Researcher: The surface covered by this nanobody spans an N-terminal strand and neighbouring helices of a Roadblock/LAMTOR2 domain-containing protein from Eutreptiella gymnastica.

Target: MTTVEFSFDDFFNELLKRHRGLEAIVITDANGIICIKAVAQHVTELPNIKQMTATMTLATEQAAKLRMGNSKSILLCYNSHNVLQYSDAPLMVTLVGDNKDGTGNSGMLYTIMGLMQSSQIMDELKAKIQHETDMDDTFLA

Starting binder: QVQLVESGGGLVQAGGSLRLSCAASGFDFSKRDLYWYRQAPGKEREWVAAIYYKDGVTEYADSVKGRFTISRDNAKNTVYLQMNSLKPEDTAVYYCYVPYGGQYWGQGTQVTVSA

Predicted structure:
Amino acid sequence: MTTVEFSFDDFFNELLKRHRGLEAIVITDANGIICIKAVAQHVTELPNIKQMTATMTLATEQAAKLRMGNSKSILLCYNSHNVLQYSDAPLMVTLVGDNKDGTGNSGMLYTIMGLMQSSQIMDELKAKIQHETDMDDTFLA
Amino acid sequence: QVQLVESGGGLVQAGGSLRLSCAASGFDFSKRDLYWYRQAPGKEREWVAAIYYKDGVTEYADSVKGRFTISRDNAKNTVYLQMNSLKPEDTAVYYCYVPYGGQYWGQGTQVTVSA
């Protein structure tokens, strides 16, 4: 039996490997600071990830102006990519799928959203971030 | 003090079935995601199935989907892998796995599927 320290990066990289067409998983805190950035090894060109997540968060804020309550998710479908963002408060999760051959379609992205919401992983990540915030008062962007 | 003990492996003819068990101790079993992996000789360990704790959602590798079923019995602290319609390509050592707070692997159980 081999015991190794758990790695969030390894977990998300394995998730990318399991789902062909999933190109990226980006998780940010309430202030937009990147907590997790995982990009599939075969992907060499993605848009500016920081700008993408910020733009999706702004779109979520504008969606509240429809007065239908908070949106559960926002999906933007482009010719080459699909981008899904949803809240797992206080975190925001952004998923990017390949749309060039249909393997990263919207259905796959919502399946990944459901798996992550069913998993212990988000609870573990929130606990790690809370611990780091308590220990590093000077860590700020 | 996490312990994972797999059992139920063996030799079986192609088309046959086996049920693997993994008895767990040393952690709160009911609140953990549980996984099965396998490793064939000369190959990297590969993921086979997962069962997620919050609502029991399951996930399978494409190569086993429709043939394998992962399940859990929280009263017995045991995770299962029901393997049906076995193929020679399923021959491997099968491991149960628990992540988070450390990565814990069982010692494995051999499954051999003869043609």

Modeller: All structures and binding effects here are computed, not measured. Numbering is sequential along each chain, not an antibody scheme.

Researcher: What about asparagine in place of Asp55 in the binder's CDR2, with lysine in place of Gln103 in CDR3?

Modeller: This mutant is predicted to bind better. Lys103 keeps the backbone hydrogen bond to the target's Val4 and adds a salt bridge to Asp10, plausibly outweighing position 55's lost hydrogen bond to Ser118. Both edits carry forward.

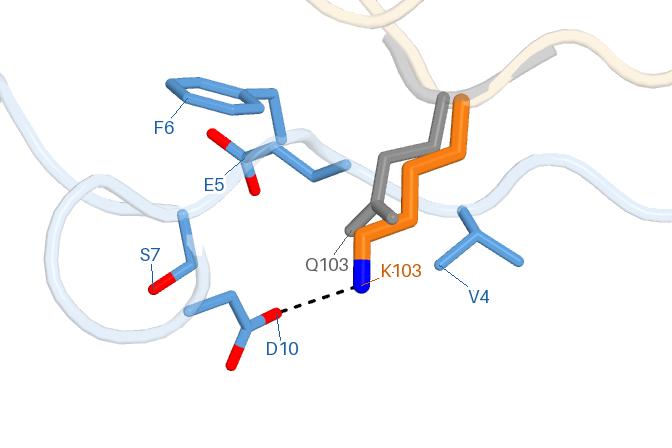
Lysine in place of Gln103 near target Val4 and Asp10, with old side chains gray, new ones orange and target residues blue. These views use one predicted model apiece and draw its polar contacts as dashes; only those that persist from model to model count as bonds in the text.

Researcher: Leucine in place of CDR3's Gly102, and phenylalanine in place of Lys103?

Modeller: Predicted binding is far worse than for the best design so far. Phenylalanine loses both bonds, to the target's Val4 and Asp10, while leucine finds no lasting contact.

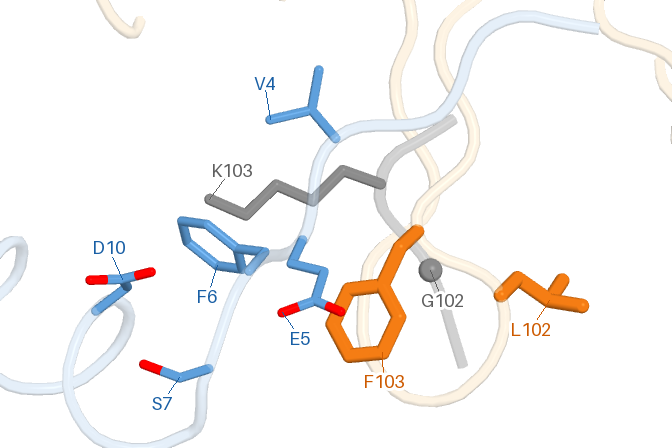
Leucine at 102 and phenylalanine at 103, with target Val4, Phe6 and Asp10.

Researcher: Isoleucine in place of Gly102, with arginine in place of Lys103?

Modeller: These are predicted to diminish binding. Arginine retains the salt bridge to the target's Asp10 but loses the Val4 backbone bond, and isoleucine makes no steady contact. Keeping the charge apparently isn't enough.

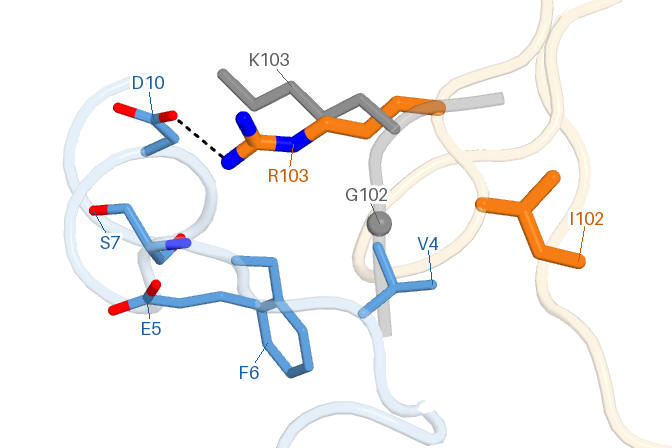
Isoleucine at 102 and arginine at 103, with target Val4, Phe6 and Asp10.

Researcher: And isoleucine in place of Gly102 alongside tryptophan in place of CDR1's Tyr35?

Modeller: The mutant is predicted to bind worse. Tryptophan rests against the target's Phe11 and Arg18, which tyrosine only grazed, and Glu14. However, the binder's Asp33 and Tyr53 lose hydrogen bonds to Gln120 and Asp123, so the added bulk may disturb them.

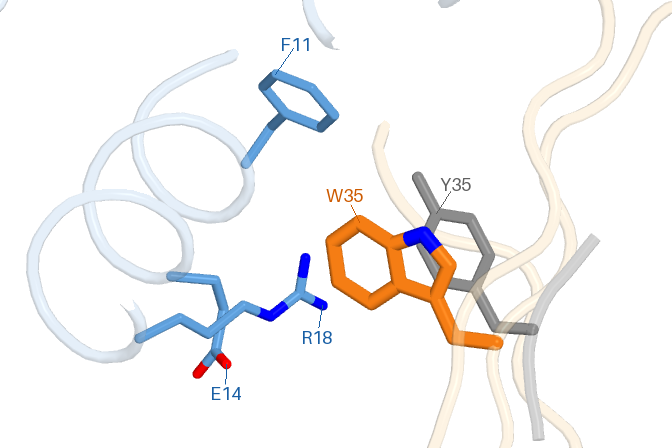
Tryptophan in place of Tyr35, with target Phe11, Glu14 and Arg18.

Researcher: Lysine in place of CDR3's Tyr100, and glutamine in place of Lys103?

Modeller: Binding is predicted to worsen. Tyrosine lay against the target's Phe6, Gln120, Ile121 and Glu124 and hydrogen-bonded to Ser119; lysine keeps none of that. Neutral glutamine also gives up the Asp10 salt bridge.

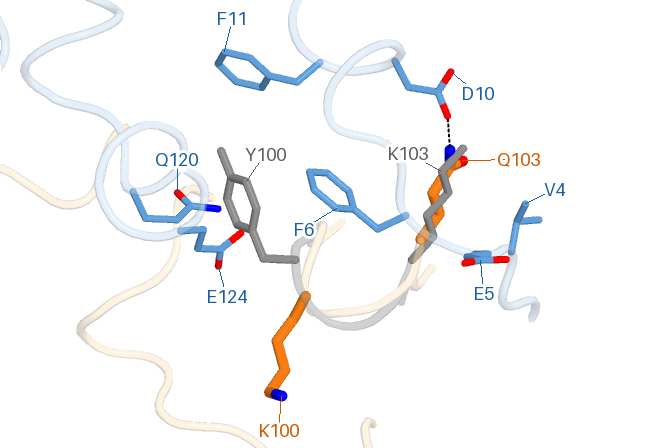
Lysine at 100 and glutamine at 103, with target Phe6, Asp10 and Gln120.

Researcher: In CDR1, asparagine in place of Asp33 and phenylalanine in place of Tyr35?

Modeller: They are predicted to diminish binding sharply, leaving no reliable pose. Asp33 hydrogen-bonded to the target's Ser119 and Gln120, while Tyr35 hardly made contact. I suspect the lost carboxylate, though the edits aren't separated.

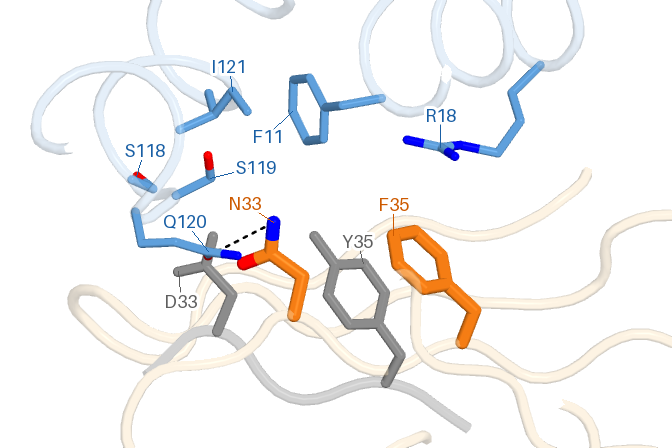
Asparagine at 33 and phenylalanine at 35, with target Phe11, Ser119 and Gln120.

Researcher: Phenylalanine in place of CDR2's Lys54, with tryptophan in place of Gly102?

Modeller: This one is predicted to bind far worse, with its placement uncertain. Lys54 made a backbone bond with the target's Ser118 and a salt bridge with Asp123, which an uncharged ring cannot form. Tryptophan might also crowd the target's strand.

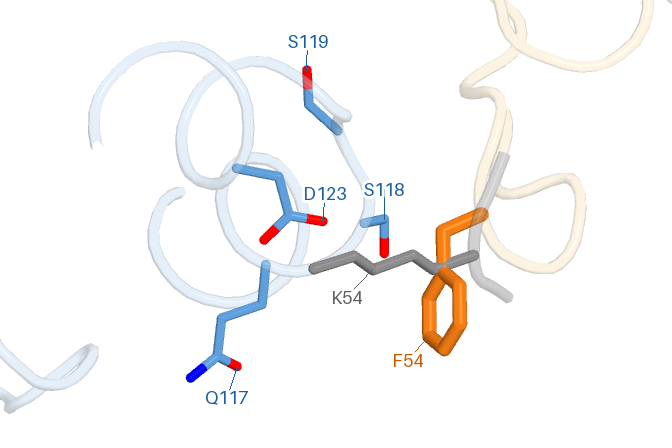
Phenylalanine in place of Lys54, with target Ser118 and Asp123.

Researcher: Tyrosine in place of Lys54, and arginine in place of Tyr100?

Modeller: Expect far worse binding, again without a dependable pose. The edits remove the charge facing the target's Asp123 and the ring against Phe6 and Ile121; either could matter.

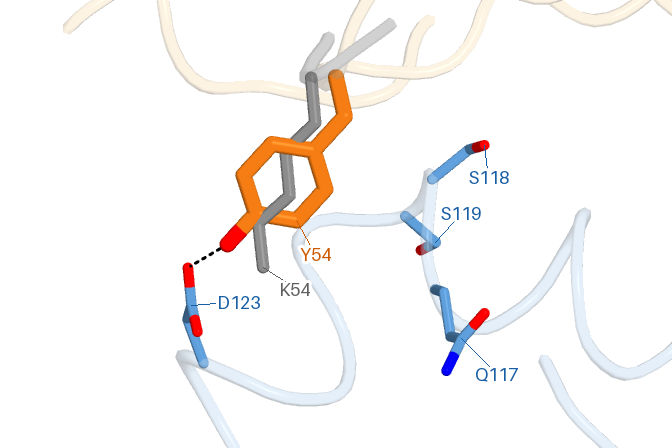
Tyrosine in place of Lys54, with target Ser118 and Asp123.

Researcher: Methionine in place of CDR1's Leu34, and lysine in place of Gly102?

Modeller: The pair is predicted to boost binding. Lys102 lies along the target's Thr3, Val4 and Glu5, where glycine only brushed the surface, and the binder's Gly101 gains a backbone bond to Phe6. A flexible, positive side chain may suit this acidic stretch. Position 34 makes no steady contact either way, but could act indirectly. Both edits stay.

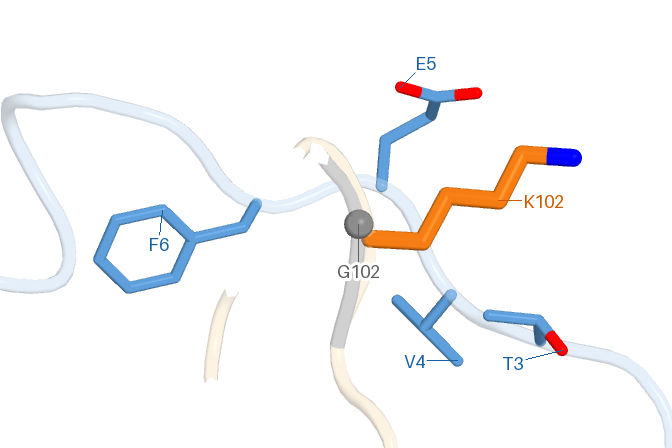
Lysine in place of Gly102, with target Thr3, Val4, Glu5 and Phe6.

Researcher: Glutamate in place of Asp33, with serine in place of CDR3's Gly101?

Modeller: Predicted binding becomes far worse. The longer glutamate still reaches the target's Ser119, but the pose shifts. Position 101 bonds to Glu5 instead of Phe6, and the binder's Tyr53 loses hydrogen bonds to Ser118 and Asp123. Either edit could cause the shift.

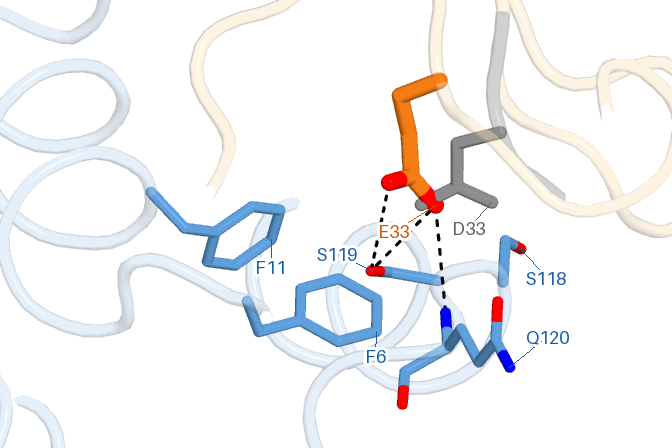
Glutamate in place of Asp33, with target Ser119 and Gln120.

Researcher: Glutamine in place of CDR2's Tyr52, and tyrosine in place of Lys103?

Modeller: The mutant is predicted to bind far worse, and no pose is convincing. Tyr52 covered the target's Phe11, Leu115, Ser118 and Ser119, a partly hydrophobic patch probably ill-suited to glutamine. Tyr103 also lacks the charge to pair with Asp10.

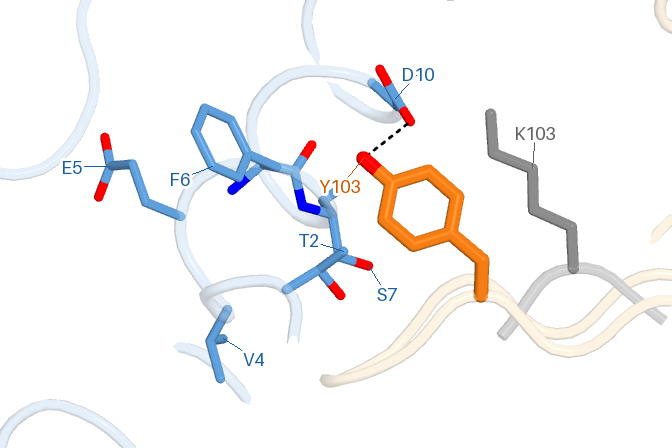
Tyrosine in place of Lys103, with target Val4, Phe6 and Asp10.

Researcher: Methionine in place of Lys102, and phenylalanine in place of Lys103?

Modeller: Together they are predicted to diminish binding greatly. Methionine only skims the target's Thr3 and Val4. Phenylalanine touches Val4 but loses its backbone bond and the Asp10 salt bridge. Hydrophobic replacements seem a poor match here.

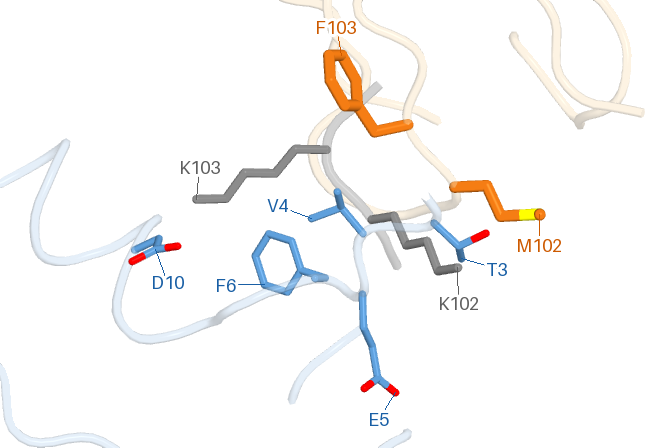
Methionine at 102 and phenylalanine at 103, with target Thr3, Val4 and Asp10.

Researcher: Leucine in place of CDR1's Lys31, with valine in place of Tyr52?

Modeller: Far worse binding is predicted, with no trustworthy pose. Lys31 scarcely met the target's Gln120, so suspicion falls on valine, probably too short to span Phe11 and Leu115 as the ring did.

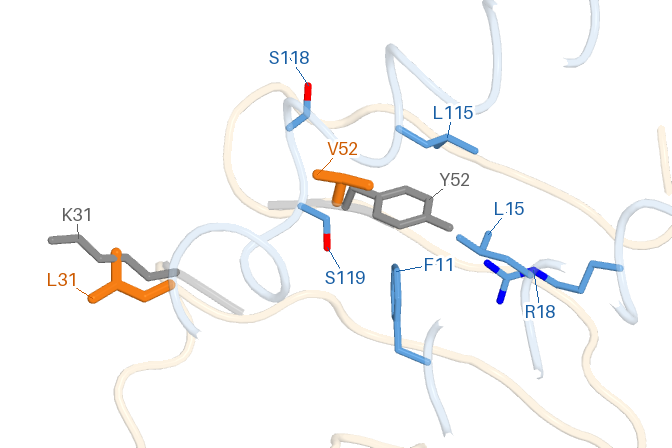
Leucine at 31 and valine at 52, with target Phe11, Leu115 and Ser118.

Researcher: Proline in place of CDR2's Val57, and valine in place of CDR3's Pro99?

Modeller: This mutant is predicted to bind better. Pro57 touches the target's Leu115 as well as Ser118. Val99 stays against Phe6 and adds a backbone hydrogen bond to Gln120, perhaps using the amide hydrogen that proline lacks. Although the binder's Gly101 loses its bond to Phe6, both edits are kept.

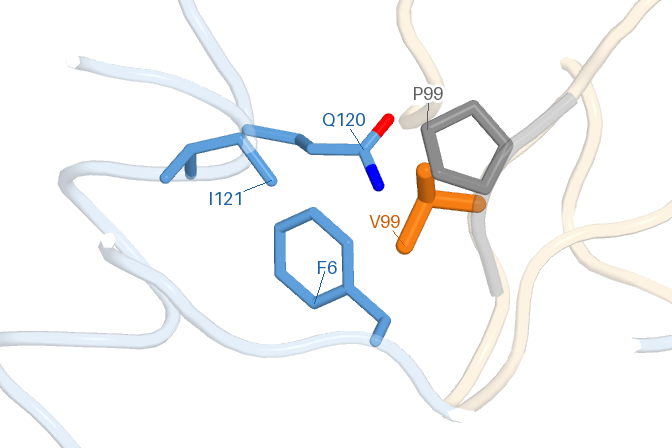
Valine in place of Pro99, with target Phe6, Gln120 and Ile121.

Researcher: Lysine in place of both Asp33 and Tyr35?

Modeller: That is predicted to bind far worse, with no credible pose. Long, positive side chains may disrupt Asp33's hydrogen bonds to the target's Ser119 and Gln120 and repel its Arg18.

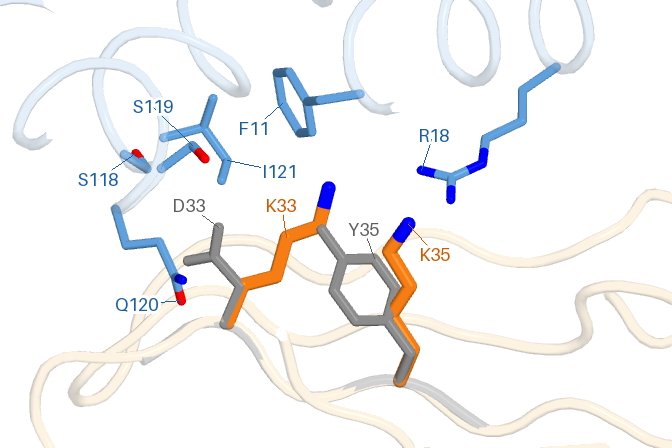
Lysines at 33 and 35, laid onto the earlier design's pose, with target Arg18, Ser119 and Gln120.

Researcher: Which design is best overall?

Modeller: The one with Met34, Asn55, Pro57, Val99, Lys102 and Lys103. It is predicted to bind far better than the start, with a confidently modelled interface: QVQLVESGGGLVQAGGSLRLSCAASGFDFSKRDMYWYRQAPGKEREWVAAIYYKNGPTEYADSVKGRFTISRDNAKNTVYLQMNSLKPEDTAVYYCYVVYGKKYWGQGTQVTVSA

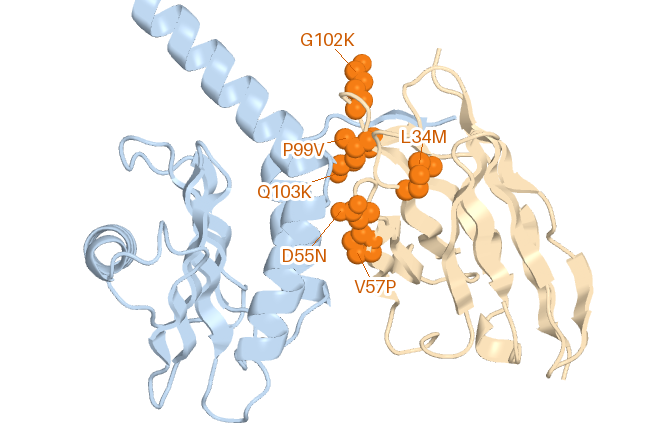
The final complex, target pale blue and binder pale orange, with side chains differing from the start as orange spheres.

Researcher: So what does this target want?

Modeller: Along the target's N-terminal stretch, the predictions favor binder lysines at 102 and 103, the latter holding both Val4's backbone and Asp10, with valine at 99 against Phe6. Around the target's Ser118 to Gln120, they favor hydrogen bonds from the binder's short, acidic Asp33, plus Tyr53 and Lys54. Tyr52's ring and Pro57 cover the target's Leu115, while the binder's Glu59 pairs with Arg18.

They disfavor hydrophobic residues at binder positions 102 and 103, aromatics at 54, positive charges at 100, and replacing Asp33, Tyr35 or Tyr52. Since edits came in pairs, each preference is an inference.